User: The target is a PilN domain-containing protein from a Deltaproteobacteria bacterium.

Target sequence: MIDDLTKKKVGPVKIMESLSLATPARLWLTEFRESGGNLTLAGLAVDNQTVADFLKSLATSAYFANVDLVETTQVEQEGVPLKKFSIRSQLLYQAALPPASPQKPAAPPAPAKGGK

Starting nanobody, numbered sequentially along the chain: QVQLQESGGGLVQAGGSLRLSCAKSGRTGSIKEMGWFRQAPGKEREFVAAIKVSGGITNYADSVKGRFTILRDKGMNTAYLQMNSLEPEDTAVYYCAAIISSDGGIIGEIFWGQGTQVTVSS

Predicted starting complex, target first:
């Protein structure tokens, strides 16, 4: 019972915490959308290297799979050339947990696996 | 409603030092990061330094590493830029910037100050 809750609740709060920690300096998110385990992020960064660093941080996290940079464009804000980016990924609600079981319940696969 | 106020600019001889400060007014929003950009005549505004609230992580442009230090007040509403070993190439208007979240979440918005002039004479 308690184990089930713990395992299932690698959920939205932990994902948000992980995302916040993965965000480097000089980069900020402007949009976050999750549907069925599919994550779309958009934001701004001061340069492409910072976007690349963010991608690396996400890719090494236990919570994000198939991290893909969909596009970058240069925009200007107050005379500053910034990089606007869009990233797609899949969330692995269960990836960081030992396999308590495939199913029952915890780890139900699914769990609040926002799908997937 | 959020306003950023820079101060501390001025004229200094090469090799000298200045300390800039930037204060956020308004009680709404939480600061995620504060930093400095600069714009020299005829050039685009460029990044100088930034400090994240979480973890105190700092970043610097290569041109200022080792000479400039960004610091943040314990009250979390003021950032400072200590500029040492100033060179004529550091002459610019220095703008404070802050990334602020209105709800404390992961979404942020950048805000800009009005700028303070720094002039380094040979």
């Amino acid at each position: 019972m308690i184990d089930d809750l713990t395992k299932k609740k690698v959920g939205p709060v932990k994902i948000m915490e992980s995302l916040s920690l993965a965000t480097p300096a000089r980069l900020w998110l402007t949009e976050f959308r999750e549907s069925g385990g599919n994550l779309t992020l958009a934001g701004l960064a001061v340069d492409n290297q910072t976007v690349a660093d963010f991608l690396k941080s996400l890719a090494t996290s236990a919570y994000f799979a198939n991290v893909d940079l969909v596009e970058t464009t240069q925009v200007e804000q107050e005379g500053v050339p910034l990089k606007k980016f869009s990233i797609r990924s899949q969330l692995l609600y269960q990836a960081a947990l030992p396999p308590a079981s495939p199913q029952k319940p915890a780890a139900p696969p699914a769990p609040a696996k926002g799908g997937k | 409603q959020v306003q950023l106020q820079e101060s501390g600019g001025g004229l200094v001889q090469a090799g000298g030092s200045l300390r800039l400060s930037c204060a956020k007014s308004g009680r709404t929003g939480s600061i995620k990061e504060m930093g400095w950009f600069r714009q020299a005549p005829g050039k685009e505004r460029e990044f100088v330094a930034a400090i994240k609230v979480s973890g105190g992580i700092t970043n610097y442009a290569d041109s200022v590493k080792g000479r400039f230090t960004i610091l943040r007040d314990k009250g979390m509403n003021t950032a400072y830029l200590q500029m040492n070993s100033l060179e004529p190439e550091d002459t610019a208007v220095y703008y404070c910037a802050a990334i602020i979240s209105s709800d404390g979440g992961i979404i942020g918005e950048i805000f800009w100050g009005q700028g303070t002039q720094v002039t380094v004479s040979s």

Advisor: Every structure and binding effect discussed here is a computed prediction, not a measurement.

User: After I99Y, how well does this nanobody bind?

Advisor: Probably far less well than before. I99, in the binder's CDR3 loop, rests against target W28, and the tyrosine mutant has no reliable placement on the target. The larger ring may not fit beside the tryptophan. The starting design remains the running best.

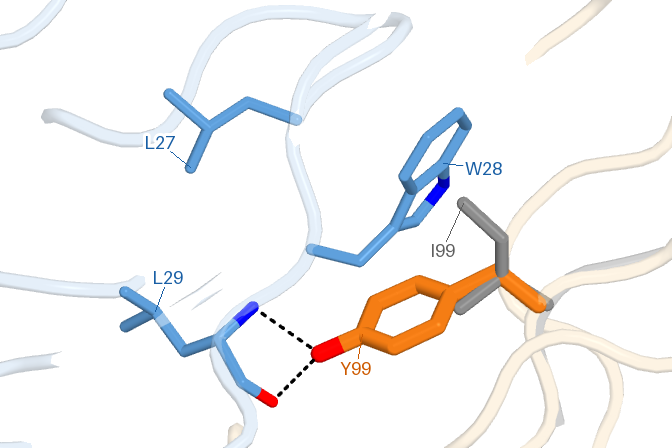
I99Y near target L27, W28 and L29, with the old side chain gray, the new one orange and the target's residues blue. The close-ups each come from a single predicted structure, whose polar contacts are dashed; the discussion ignores those that don't recur across predictions.

User: What happens to binding when the binder carries S102E/I107V?

Advisor: It probably stays level. CDR3 position 102 makes no lasting contact as either serine or glutamate. In the same loop, I107 lies along target strand residues L29, T30 and E31; valine, one carbon smaller, keeps T30 and E31, which apparently suffices. Neither edit is kept.

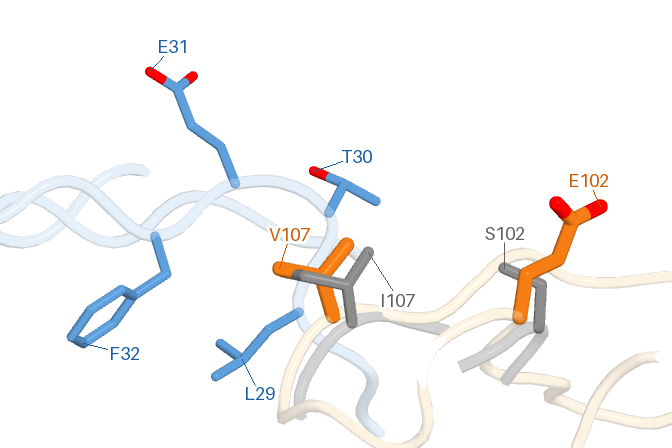
S102E/I107V, with target residues L29 through F32.

User: Good or bad for binding: G105S/I107V?

Advisor: Neither, by prediction. The binder's V107 again gives up target L29, while CDR3 position 105 has no steady partner before or after. That glycine seems able to accept a small side chain, but gains nothing from it. The running best is unchanged.

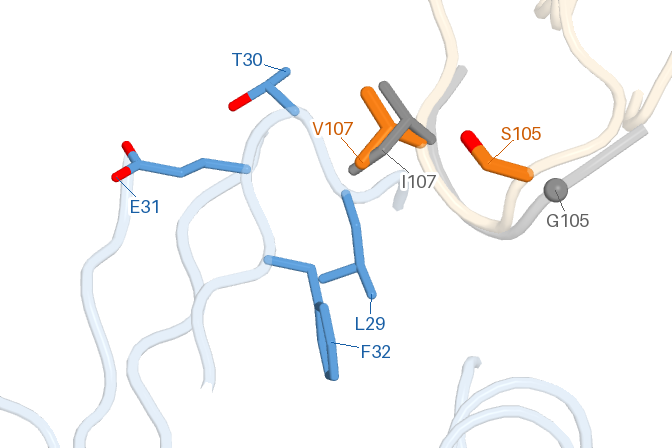
G105S/I107V, with target L29, T30, E31 and F32.

User: Does the I110L mutant bind more tightly than the running best?

Advisor: No, predicted binding is essentially unchanged. CDR3 residue 110 leans on target W28 either way. Leucine has the same size and hydrophobic character with different branching, so it plausibly covers the ring equally well. The edit is not adopted.

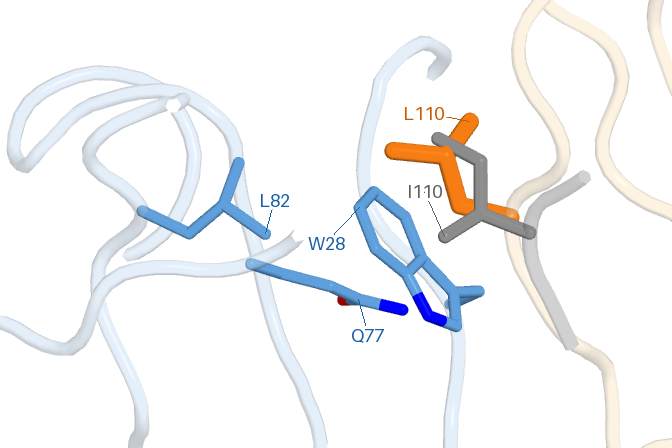
I110L beside target W28, Q77 and L82.

User: Is complex formation favoured or disfavoured by N59Y/G108F?

Advisor: Strongly disfavoured in the prediction. N59 in CDR2 only grazes target A25 and R26, while G108 in CDR3 hydrogen-bonds to target L29, backbone to backbone. The mutant has no dependable bound arrangement and is dropped. A ring at 108 could obstruct that close approach, but the tyrosine may also be responsible.

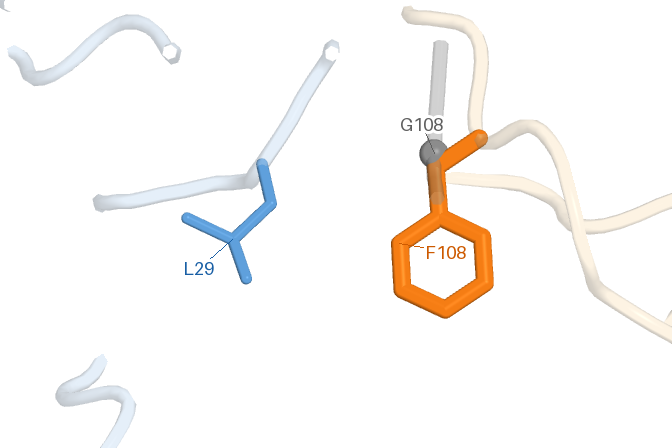
G108F near target L29, with the mutant laid onto the earlier design's pose.

User: How well does the binder do after K52A/I106E?

Advisor: It probably binds far less well. K52 in CDR2 hydrogen-bonds to the backbone of target T23 and touches A25, and I106 in CDR3 nestles against target M16 and F32. The mutant cannot be placed with confidence. Alanine removes a hydrogen-bond donor and glutamate brings charge to a hydrophobic patch, so either could hurt. Both are discarded.

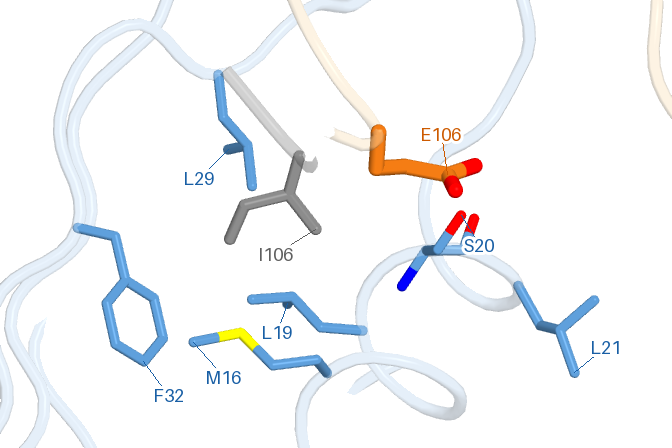
I106E overlaid on the earlier design's pose, near target M16, L19 and F32.

User: What happens to binding with I107V alone?

Advisor: It probably stays level. The valine holds target T30 and E31 but loses L29, and a hydrogen bond appears between binder S54 and target S20. These shifts bring no net advantage, so the starting design stays.

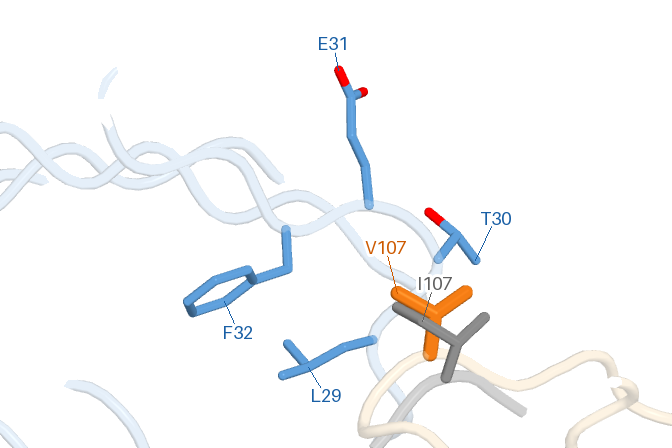
I107V against target residues L29 through F32.

User: Is E33V/I106F good or bad for binding?

Advisor: Very bad, as modelled. E33 in CDR1 touches target A25 and hydrogen-bonds to the R26 backbone, a bond that valine's side chain cannot make. Phenylalanine at binder position 106 stays hydrophobic but may crowd target M16 and F32. No convincing complex emerges, and the two effects cannot be separated. Neither edit is kept.

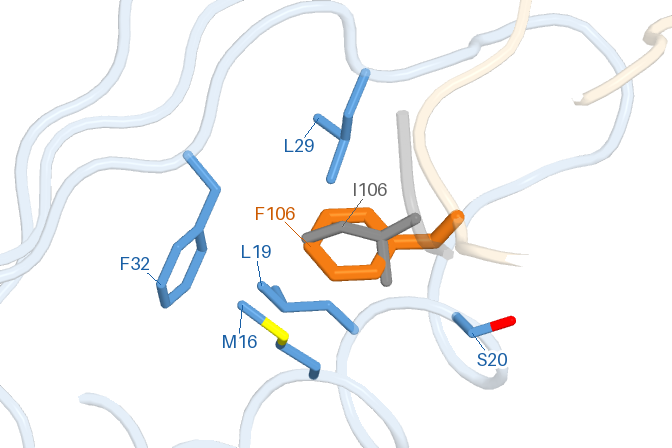
I106F among target M16, L19, S20, L29 and F32.

User: Does S102E alone bind more tightly than the running best?

Advisor: No, computed binding is about the same. Binder residue 102 still has no stable contact, so its new charge presumably finds no partner. Binder I107 picks up target F32, without evident benefit. The edit is left out.

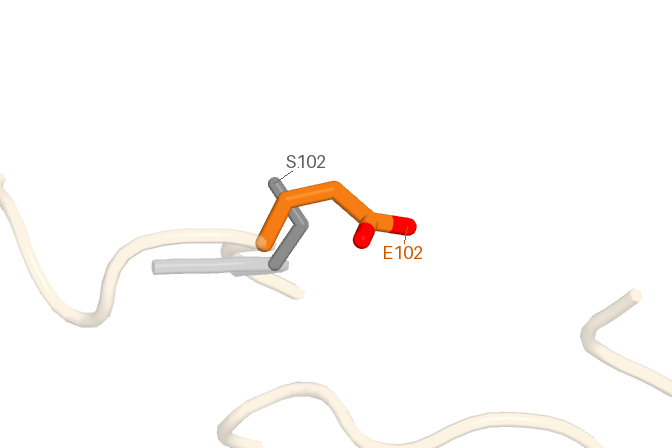
S102E, with no target residue close enough to be drawn.

User: Does K52R/I107V favour or disfavour complex formation?

Advisor: It is predicted to disfavour it. The binding geometry becomes uncertain, including the hold of binder residue 52 on target T23 and A25. Since I107V alone is neutral in this design, suspicion falls on K52R. Arginine keeps the charge, but its broad, flat tip may not fit where lysine's compact amine does. The mutant is set aside.

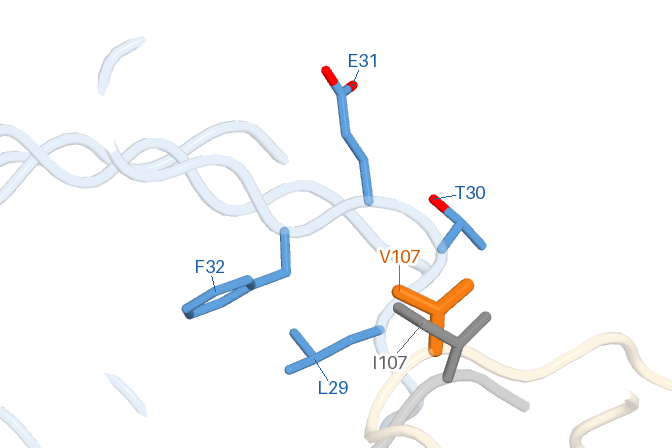
The I107V edit beside target L29, T30, E31 and F32.

User: After I99T/G108A, how well does the nanobody bind?

Advisor: Probably about as well as before. Binder T99 still meets target W28, and binder A108 keeps the backbone hydrogen bond to target L29. Threonine branches like isoleucine and alanine adds only a methyl, so both sites seem to tolerate compact replacements. The running best stays.

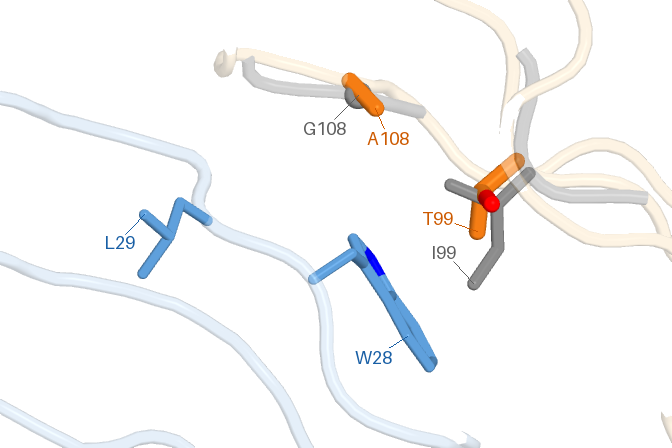
I99T/G108A next to target W28 and L29.

User: What happens to binding when the binder carries E33Q/I110L?

Advisor: It probably improves. Binder residue 33 trades its contacts with target A25 and R26 for a hydrogen bond to the L27 backbone. Binder L110 stays on target W28, and framework F47 gains target V46.

I110L alone is neutral, which makes E33Q the likelier cause. Glutamine's amide can donate hydrogen bonds to backbone carbonyls, whereas charged glutamate can only accept, and that may suit this stretch of target backbone. This mutant becomes the running best.

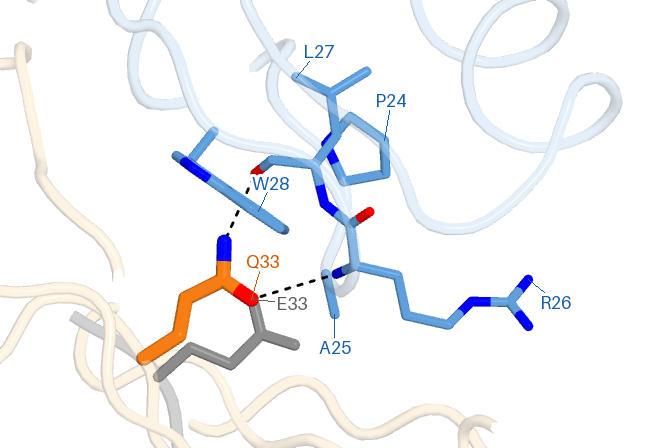
E33Q beside target residues P24 through W28.

User: Good or bad for binding: Q33Y?

Advisor: Predicted to be very bad. The edit removes the amide that bonds to target L27, and the binder no longer settles into a clear position. A long, rigid tyrosine probably cannot follow the target backbone as glutamine does. Q33 stays.

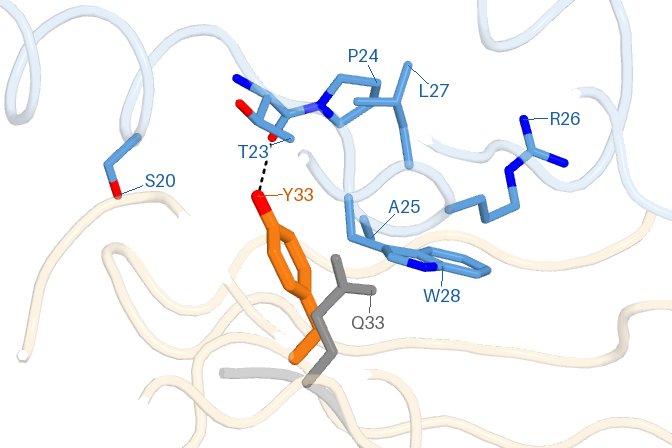
Q33Y near target S20 and T23 through W28.

User: With E33Q/I110L in place, does the I107V mutant bind more tightly than the running best?

Advisor: Yes, it is predicted to bind more tightly. Here binder I107 touches target L29, T30, E31 and F32, and valine keeps all but F32. The contacts do not explain the gain. The same edit is neutral in the starting design, so its value seems to depend on the surrounding sequence. V107 joins the running best.

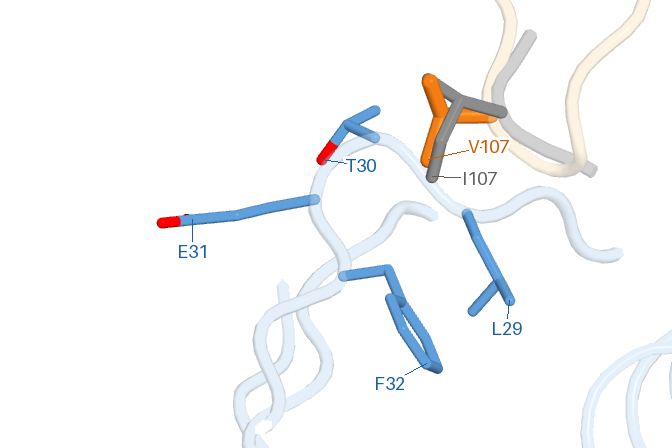
I107V alongside target L29, T30, E31 and F32.

User: Is complex formation favoured or disfavoured by K52R/V107F?

Advisor: Heavily disfavoured, by prediction. In the running best, K52 hydrogen-bonds to the backbone of target S20 and T23, and V107 lies on the target strand at L29 to E31. The mutant yields no trustworthy complex and is rejected. This fits the earlier doubt about arginine, although phenylalanine's bulk may add to the damage.

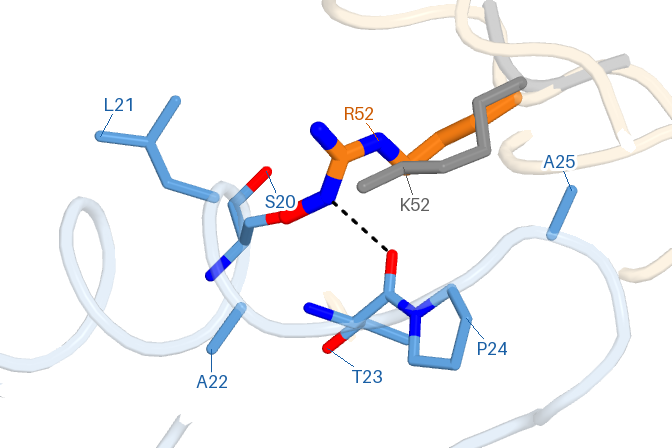
K52R beside target residues S20 through A25.

User: After K52H/S54G, how well does this binder bind?

Advisor: Probably much less well. Binder H52 still touches target A25 but loses the backbone bonds to S20 and T23, perhaps because histidine is too short. Its CDR2 neighbour at 54 loses a faint contact with target S20, and binder Q33 loses a bond it makes to the target A25 backbone in the running best. Glycine could also loosen the loop, so the blame may be shared. Neither edit is kept.

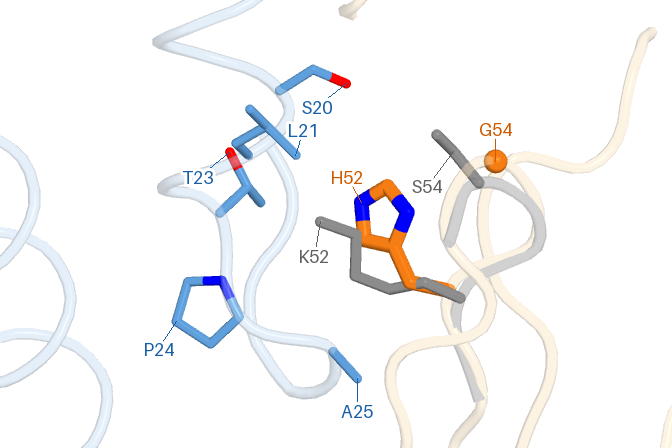
K52H/S54G near target S20, L21, T23, P24 and A25.

User: What happens to binding with N59S/V107T?

Advisor: It probably improves. In the running best, N59 sits against target A25 and R26 and bonds to their backbone; serine instead makes a hydrogen bond to R26. Binder K52 also gains a bond to the target L21 backbone, and binder T107 keeps valine's contacts.

The smaller serine may let CDR2 seat better, while threonine offers valine's shape with a hydroxyl that may suit the target's polar T30 and E31. Neither edit can be credited alone, and both enter the running best.

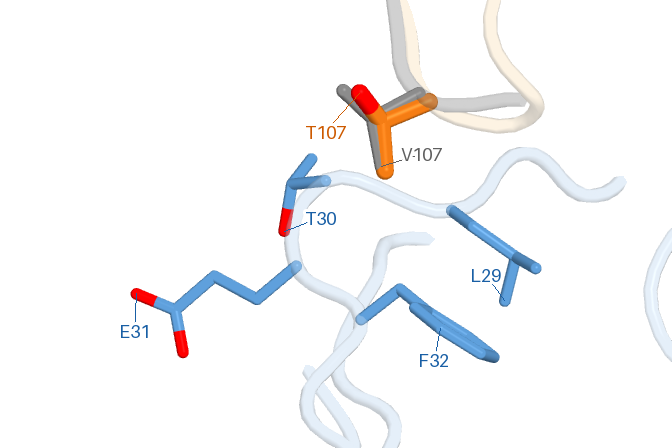
V107T against target residues L29 through F32.

User: Is T58D/G108P good or bad for binding?

Advisor: It is expected to be very bad. T58 in CDR2 only brushes target A25, while binder G108 pairs with the target L29 backbone. The mutant has no well-defined binding mode. Proline lacks a backbone NH and restricts the chain, so it could break that pairing, though the new charge at 58 may matter too. The running best is retained.

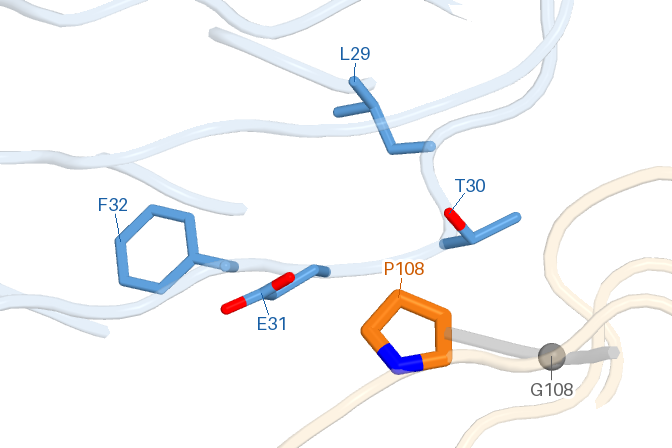
G108P near target L29, T30, E31 and F32.

User: Which design is best overall?

Advisor: The one carrying E33Q/N59S/I107T/I110L. It is predicted to bind far better than the start, with a confidently modelled interface.

Final sequence: QVQLQESGGGLVQAGGSLRLSCAKSGRTGSIKQMGWFRQAPGKEREFVAAIKVSGGITSYADSVKGRFTILRDKGMNTAYLQMNSLEPEDTAVYYCAAIISSDGGITGELFWGQGTQVTVSS

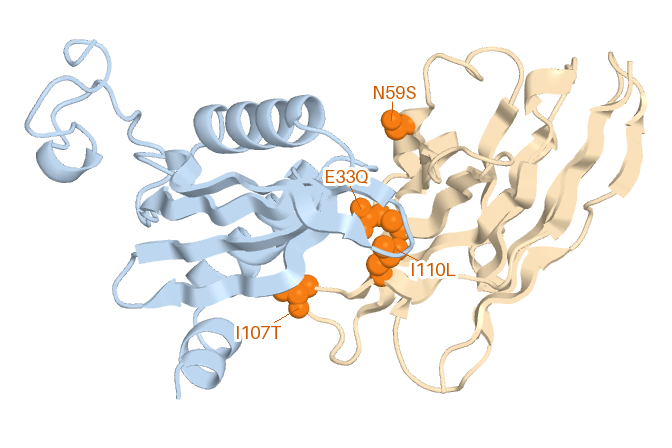
The whole final complex, with the target pale blue, the binder pale orange and the side chains that differ from the start as orange spheres.

User: What does this target want from a binder?

Advisor: The predictions favour hydrogen-bond donors facing the target backbone from S20 to L27. In the final design, binder Q33 bonds to target P24, A25 and L27, and binder K52 to target S20, L21 and T23. Target R26 is held by the binder's small, polar S59 and the backbone of Y60.

In CDR3, they favour compact side chains. Binder position 108 pairs with the target L29 backbone as glycine or alanine, and a small branched residue, valine or threonine, suits 107. Hydrophobic I106 covers target M16, L19 and F32, while binder I99 and L110 meet target W28, with threonine tolerated at 99. Framework residues F37, E44, R45, F47 and W112 add contacts around target V46 and E78 to P81, though no mutant tests them.

The predictions argue against tyrosine at binder positions 33 and 99 and, from paired edits only, against replacing K52, putting charge or a ring at 106, or placing a ring at 107 or a ring or proline at 108. The edits at 102 and 105, which lack steady target contact, offer no predicted gain.